Editing a Minibinder Against an FCP1 Homology Domain

The target is an FCP1 homology domain-containing protein from Candidatus Levybacteria, possibly just one domain of it: MKLSSKKPIVLFDIDYTLFDTALFKQSGLSMHKIYAEVTQTLDGLNNFATLGIFSKGETQFQKTKLEKTGMAKFFKEENVHIFDNKDANLIKIIDKYKGLKIFIIDDKLEILYSAKMYMDQLFTIWVKRGWYAENQKAIPDFIPDAEVENLSDVVRIVKSNV

The starting binder has 65 residues: NNEEEIEELEEKLFALRAALEDEIDELKFLIENGNPDTQKEEVAARIKSLVERIAAVIEELEEAQ

In silico complex, binder last:
Amino acid sequence: MKLSSKKPIVLFDIDYTLFDTALFKQSGLSMHKIYAEVTQTLDGLNNFATLGIFSKGETQFQKTKLEKTGMAKFFKEENVHIFDNKDANLIKIIDKYKGLKIFIIDDKLEILYSAKMYMDQLFTIWVKRGWYAENQKAIPDFIPDAEVENLSDVVRIVKSNV
Amino acid sequence: NNEEEIEELEEKLFALRAALEDEIDELKFLIENGNPDTQKEEVAARIKSLVERIAAVIEELEEAQ
Repeated sequence: MKLSSKKPIVLFDIDYTLFDTALFKQSGLSMHKIYAEVTQTLDGLNNFATLGIFSKGETQFQKTKLEKTGMAKFFKEENVHIFDNKDANLIKIIDKYKGLKIFIIDDKLEILYSAKMYMDQLFTIWVKRGWYAENQKAIPDFIPDAEVENLSDVVRIVKSNV
Repeated sequence: NNEEEIEELEEKLFALRAALEDEIDELKFLIENGNPDTQKEEVAARIKSLVERIAAVIEELEEAQ
């Protein structure tokens, strides 16, 4: 039996990770949809991990995405972190969860790289989906701890690396 | 009524401005990353469309007031 009872924290980006931003834009900002596997993934993590948000954007605009899609119920307000500048707030957010196993899931390599350089034991998951994944260049000498095309494997990955 | 209509237009304007900020960020990313001009042109077209929609909402607000 493990002596530690601390749940890991899983920090999700919103756009292109949970929320189908391409569809949102194509629909003229009218269609709020999550990717097909998202609800199952969040349900699968919910009992053994703390779920959080770490997102760039205007606070109310991003919160609306969580509310209209039904995702808000999975995230306690204290674990929802939305900033105009993600890089400027990265250390503060990582330090909030110091002492826990931290997973960061994002479509952008730069934030994952910065997180890993600050805290080596943090687990990075790159979601290779959407506009930034298609348009960004590899970061020399950086390999995310896991790479996925969608979130279907995330429950297994998190369980295997706690 | 007129007050409810104004509130709805103001919410729409706010959402459009936030979306415009996100598109500007995408364009900055493409410029900094050195992506092809065709990709920058696509984002610029979305920016132009958002600016036009913002202008239309502002006109509606002026007419409602």

The site includes target F24, K25, F61, W131, Y132 and N135 in helices, K56 in a strand, and Y16, G28, L29, E58, Q136 and K137 in loops. The binder lays its first helix across this surface, with a few further contacts from the connecting loop and second helix. Every structure here is predicted, and every binding outcome is computed from those structures rather than measured. Each step edits the baseline, meaning the best design so far, and is compared with it.

1. Q: What happens with A18→N, in the binder's first helix? A: Predicted affinity increases, and the edit enters the baseline. Like the alanine, N18 rests against target F61. That ring also gains contact with binder F14 while losing binder A15. The somewhat larger side chain may settle the helix better against F61, although no new hydrogen bond appears.

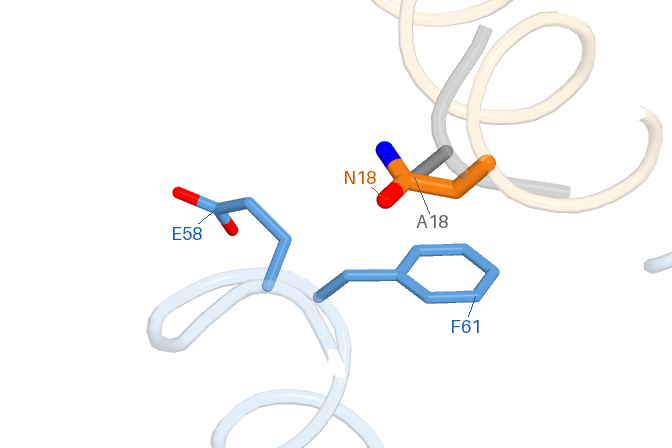
A18→N beside target E58 and F61, with the old side chain gray, the new one orange and target residues blue, as in all the close-ups. Throughout, dashed lines are the polar contacts of just the one model drawn; only those that persist from model to model count as bonds in the text.

2. Q: How does E26→L, further along that helix, fare? A: It is expected to be a much weaker binder and is dropped. E26 lies against target W131 and Y132 while forming a salt bridge with target K25. Leucine keeps the aromatic contacts but has no polar tip to offer the lysine, which suggests that hydrophobic packing alone is insufficient here.

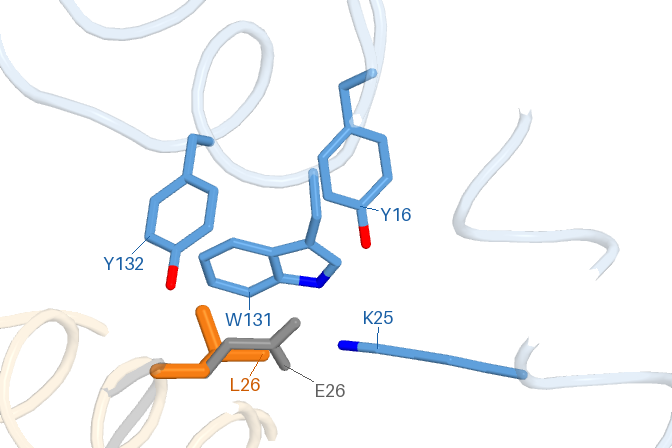
E26→L with target Y16, K25, W131 and Y132.

3. Q: What is the effect of N18→Q/E63→A? A: Predicted affinity stays about the same, so the baseline stands. The longer Q18 still touches target F61 and also reaches target E58, while binder D22 picks up a salt bridge with target K25. Position 63, in the second helix, has no lasting target contact either way. The added contacts bring no evident benefit.

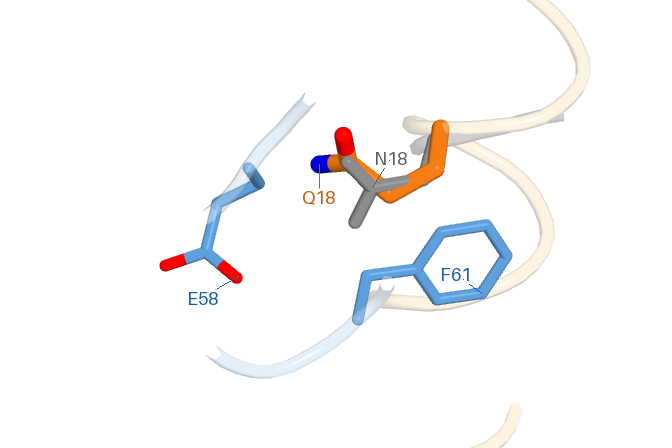
N18→Q with target E58 and F61.

4. Q: What about N18→Y/N35→Q? A: The pair is expected to reduce affinity sharply and is discarded. Y18 meets target E58 and F61. In the binder's loop, Q35 preserves the hydrogen bond to the backbone of target N135 and adds packing there, while binder N33 rearranges its hydrogen bonds. A bulky ring at 18 or a longer loop residue could disturb the fit, but this step cannot separate them.

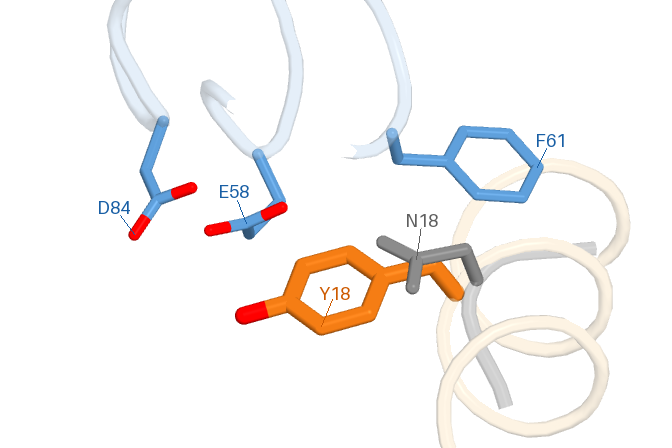
N18→Y with target E58, F61 and D84.

5. Q: What does F29→Y do, late in the first helix? A: Predicted affinity decreases, and phenylalanine stays. F29 nestles among target W131, Y132, N135 and Q136. Tyrosine adds a hydrogen bond to the backbone of target K137 but loses the N135 contact, and binder N33 loses its bond to the N135 backbone. Accommodating the hydroxyl may cost more than its hydrogen bond repays.

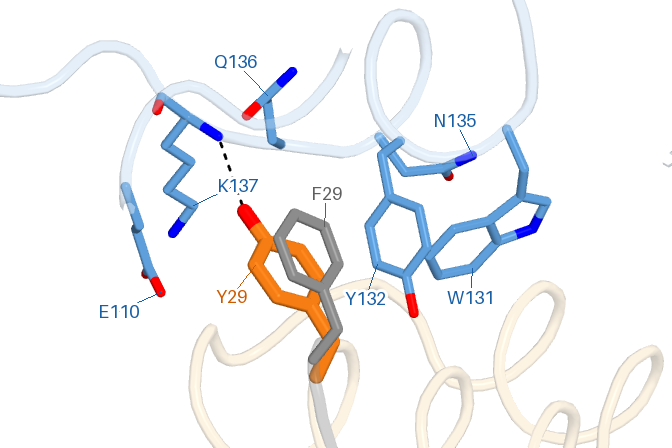
F29→Y with target E110, W131, Y132, N135, Q136 and K137.

6. Q: And F29→Q? A: This edit is expected to hurt greatly and is not kept. Glutamine touches only target W131, giving up Y132, N135 and Q136. A flexible, polar chain probably cannot replace the broad nonpolar face of the ring, and new contacts from binder E23 and R53 do not compensate.

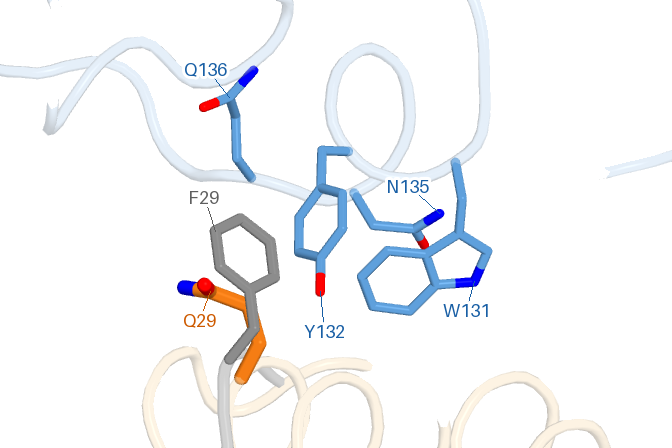
F29→Q with target W131, Y132, N135 and Q136.

7. Q: How does F29→I/V43→L compare? A: A weaker binder is expected, leaving the baseline unchanged. I29 is hydrophobic, yet it too reaches only target W131, and binder N35 loses its hydrogen bond to the target N135 backbone. Position 43, in the second helix, merely grazes W131 before and after. The loss of the flat ring is the likelier cause, though the edits are not tested separately.

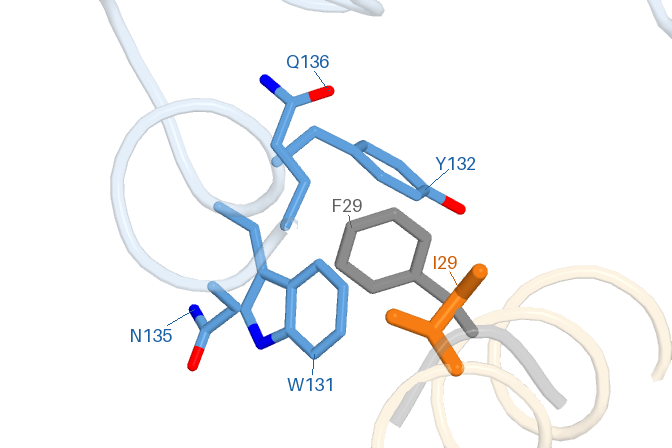
F29→I with target W131, Y132, N135 and Q136.

8. Q: What follows from K12→Y, earlier in the first helix? A: It is expected to enhance affinity and joins N18 in the baseline. K12 has no consistent contact with the target, and Y12 only brushes target G28. So faint a contact does not explain the gain.

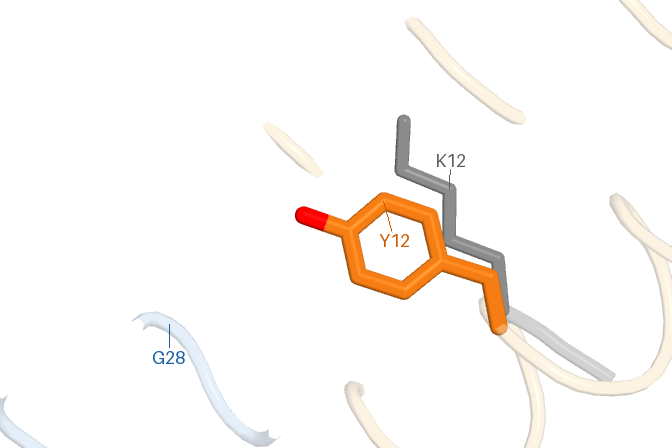
K12→Y with target G28.

9. Q: What is the result of E26→V? A: Predicted affinity decreases steeply, and the edit is set aside. Valine retains target W131 but loses both Y132 and the salt bridge with K25. Binder D22 pairs with that lysine instead, while binder N35 loses its bond to target N135. Like leucine, valine lacks a polar end, and it is also shorter and less suited to a helix.

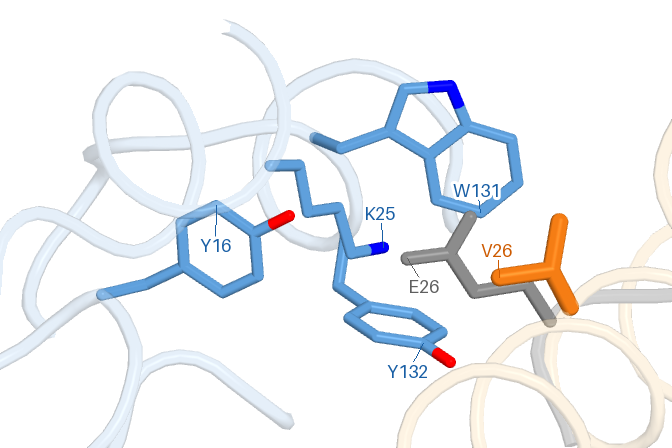
E26→V with target Y16, K25, W131 and Y132.

10. Q: How does the binder respond to A19→V/E26→Q? A: It is expected to be a stronger binder, and both edits are carried forward. V19 keeps alanine's contact with target L29 and extends to target K25. Q26 stays against target W131 and Y132 without the salt bridge, and binder D22 pairs with K25. Neither edit can take sole credit. Alongside the leucine and valine results, this suggests that position 26 needs length and a polar tip more than a charge, at least with V19 present.

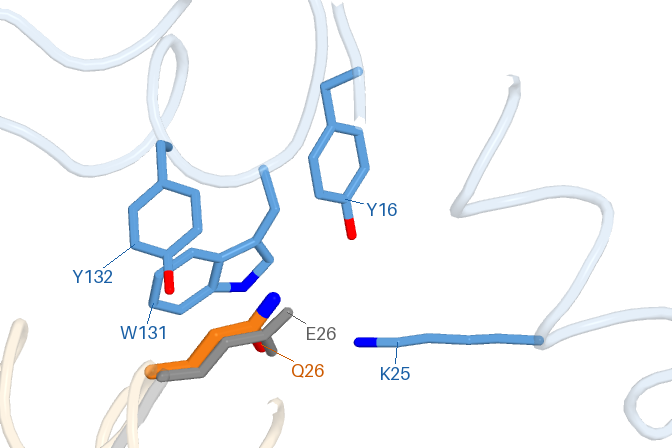
E26→Q with target Y16, K25, W131 and Y132.

11. Q: What comes of F29→H/Q39→Y? A: Together they are expected to hurt badly, and neither is retained. H29 touches the same target residues as F29 now does: W131, Y132 and Q136. Position 39, in the second helix, only skims target N135 in either form. Binder D22 and D25 gain polar contacts, but N33 and N35 lose their hydrogen bonds to target K137 and N135. Those losses, or the smaller and more polar ring, may be responsible.

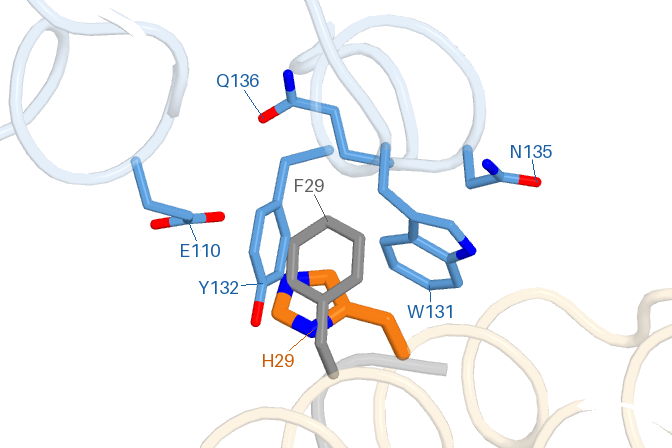
F29→H with target E110, W131, Y132, N135 and Q136.

12. Q: What happens with E23→R, midway along the first helix? A: It is expected to reduce affinity drastically and is dropped. E23 forms a salt bridge with target K25, whereas the arginine variant cannot be placed reliably on the target at all. Turning an attraction to the lysine into a repulsion is a plausible reason.

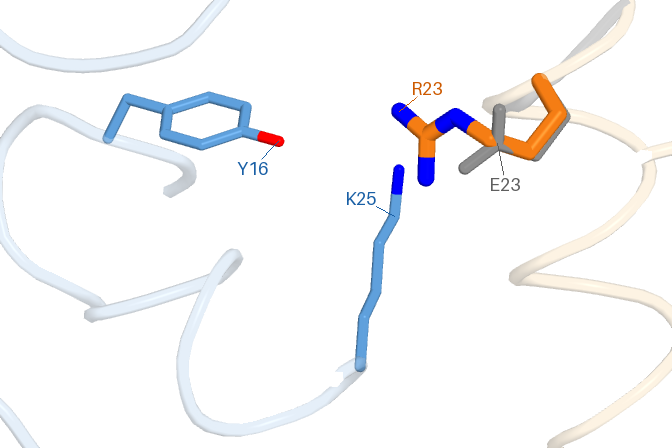
E23→R, laid onto the earlier design's pose, with target Y16 and K25.

13. Q: What effect does A15→L have? A: Little change in affinity is expected, so alanine remains. A15, in the first helix, rests on target L29. Leucine keeps that contact and reaches target F61, while binder Q26 gains a hydrogen bond to target Y16. There seems to be room for a larger hydrophobic group, but no clear reward.

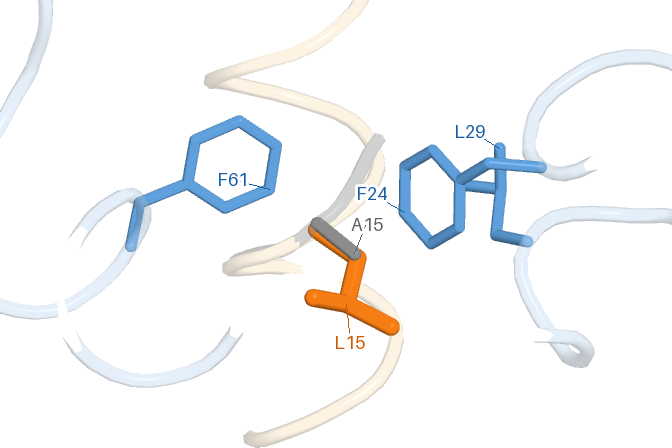
A15→L with target F24, L29 and F61.

14. Q: How about L61→I, near the end of the binder's second helix? A: Predicted affinity is essentially level, and the baseline holds. Neither side chain makes a persistent target contact, which fits a neutral result for a conservative swap away from the interface.

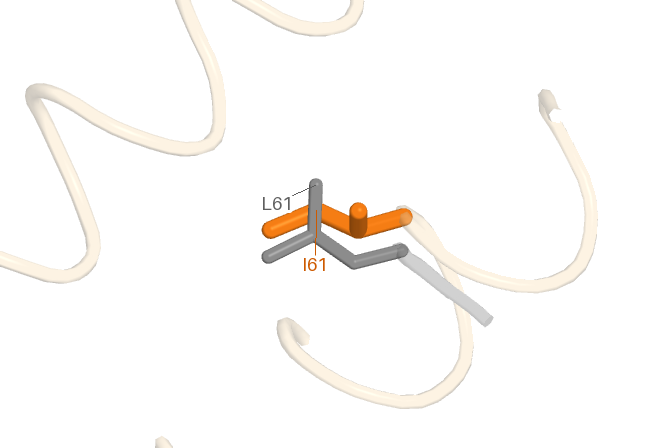
Binder L61→I, with no target residue close enough to be drawn.

15. Q: Where does L16→Q/D22→G lead? A: A far weaker binder is expected, and the pair is rejected. In the baseline, L16 lies against target L29 and D22 forms a salt bridge with target K25. The variant has no dependable modelled placement. It gives up both a hydrophobic side chain and an acid, and glycine may loosen the first helix, so either edit could be the cause.

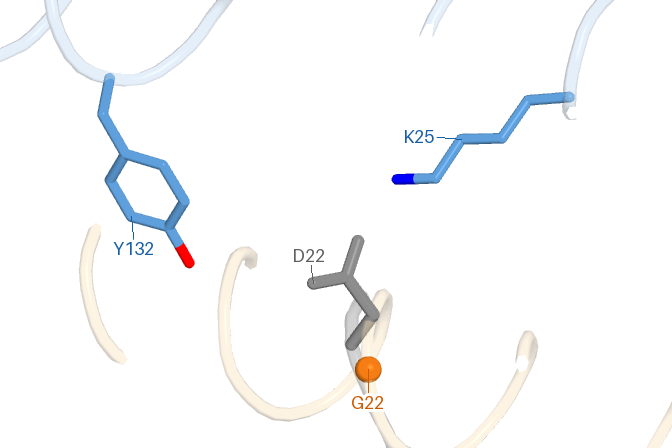
D22→G, laid onto the earlier design's pose, with target K25 and Y132.

16. Q: What does E23→D/N33→Q do? A: The pair is expected neither to help nor to hurt appreciably, and is not adopted. D23 preserves the salt bridge with target K25. At the end of the first helix, Q33 keeps the backbone bond to target K137, adds bonds to the N135 and K137 backbones, and leans on Q136 and K137. Binder R46, however, comes close to the like-charged K25. Gains and costs may cancel.

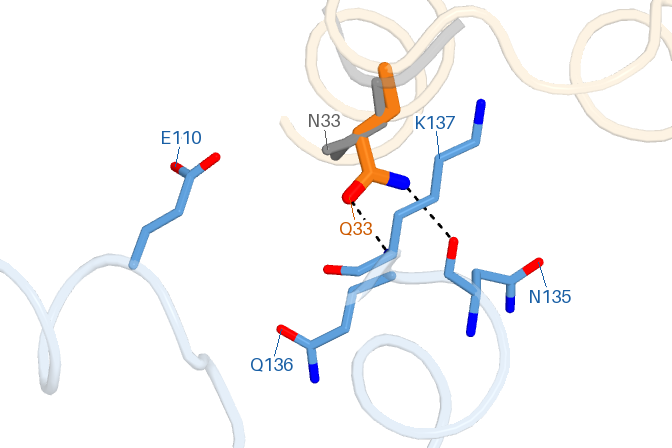
N33→Q with target E110, N135, Q136 and K137.

17. Q: How does R46→E, in the second helix, fare? A: Predicted affinity hardly moves, so arginine stays. R46 only grazes target W131, and glutamate makes no regular contact. Charge reversal appears to matter little at this peripheral position, unlike at 23.

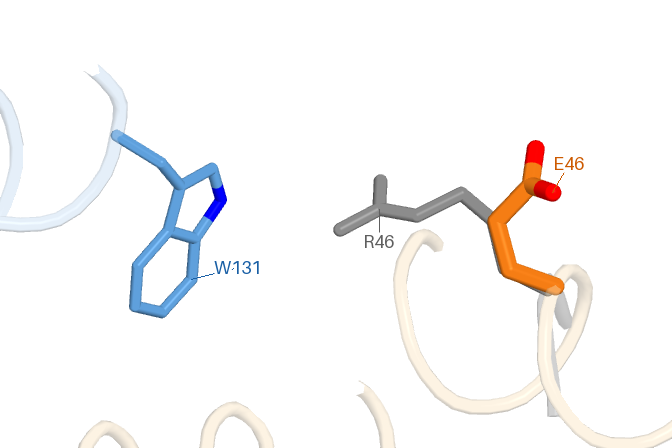
R46→E with target W131.

18. Q: What is the effect of A15→S/L16→N? A: Predicted affinity decreases greatly, and the edits are discarded. S15 still meets target L29 and adds F61, but N16 almost loses the L29 contact that leucine makes. Binder E11 and R17 gain salt bridges with target K68 and D84, respectively, while binder N35 loses its bond to target N135. Two polar residues probably suit this hydrophobic patch poorly, though their separate effects are unknown.

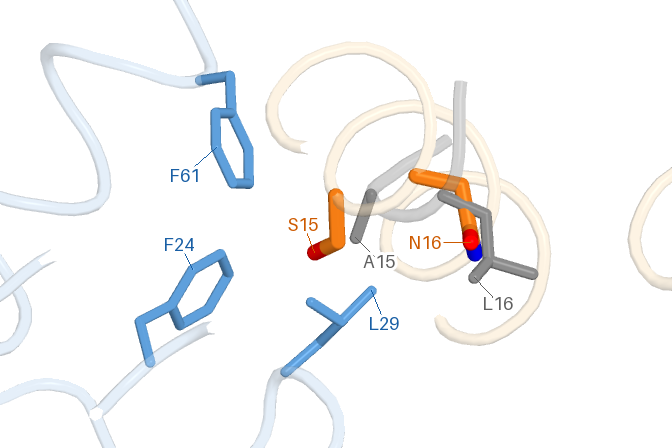
A15→S/L16→N with target F24, L29 and F61.

The best design overall comes from step 10 and carries K12→Y/A18→N/A19→V/E26→Q. It is expected to be a much stronger binder than the start, and its interface is modelled with confidence.

Its sequence is: NNEEEIEELEEYLFALRNVLEDEIDQLKFLIENGNPDTQKEEVAARIKSLVERIAAVIEELEEAQ

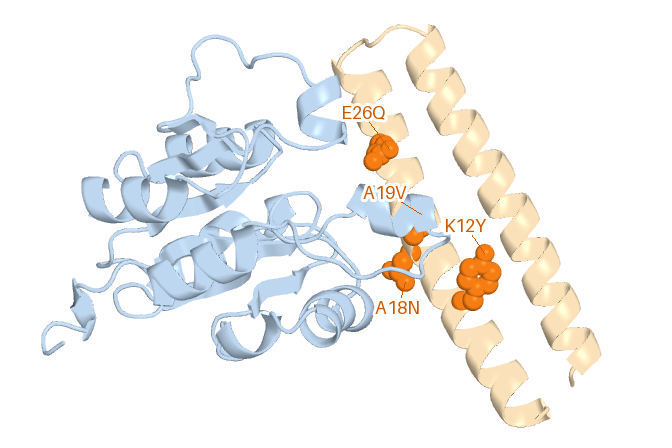
The final complex, with the target pale blue, the binder pale orange and side chains that differ from the start shown as orange spheres.

What does this target want from a binder? The predictions favor a helix that covers two hydrophobic patches and offers acids to the lysines between them. At the first patch, binder A15, L16 and V19 cover target L29, while F14 and N18 meet target F61. A modest amide suits position 18, and tyrosine is favored over lysine at 12 for reasons that remain unclear. In the middle, binder D22 and E23 pair with target K25, and D25 with target K56.

At the second patch, around target W131 and Y132, the predictions favor a long side chain with a polar tip at binder position 26 and phenylalanine at 29, with L30 packing alongside. Binder N33 and N35 finish the interface with hydrogen bonds to target K137 and N135.

The predictions argue against a positive charge at 23, leucine or valine at 26, and every tested replacement of F29. On the less certain evidence of paired edits, they also disfavor polar residues at 16, glycine at 22 and tyrosine at 18. The edits tried at second-helix positions 46 and 61 make little difference, and extra contacts alone do not reliably raise predicted affinity.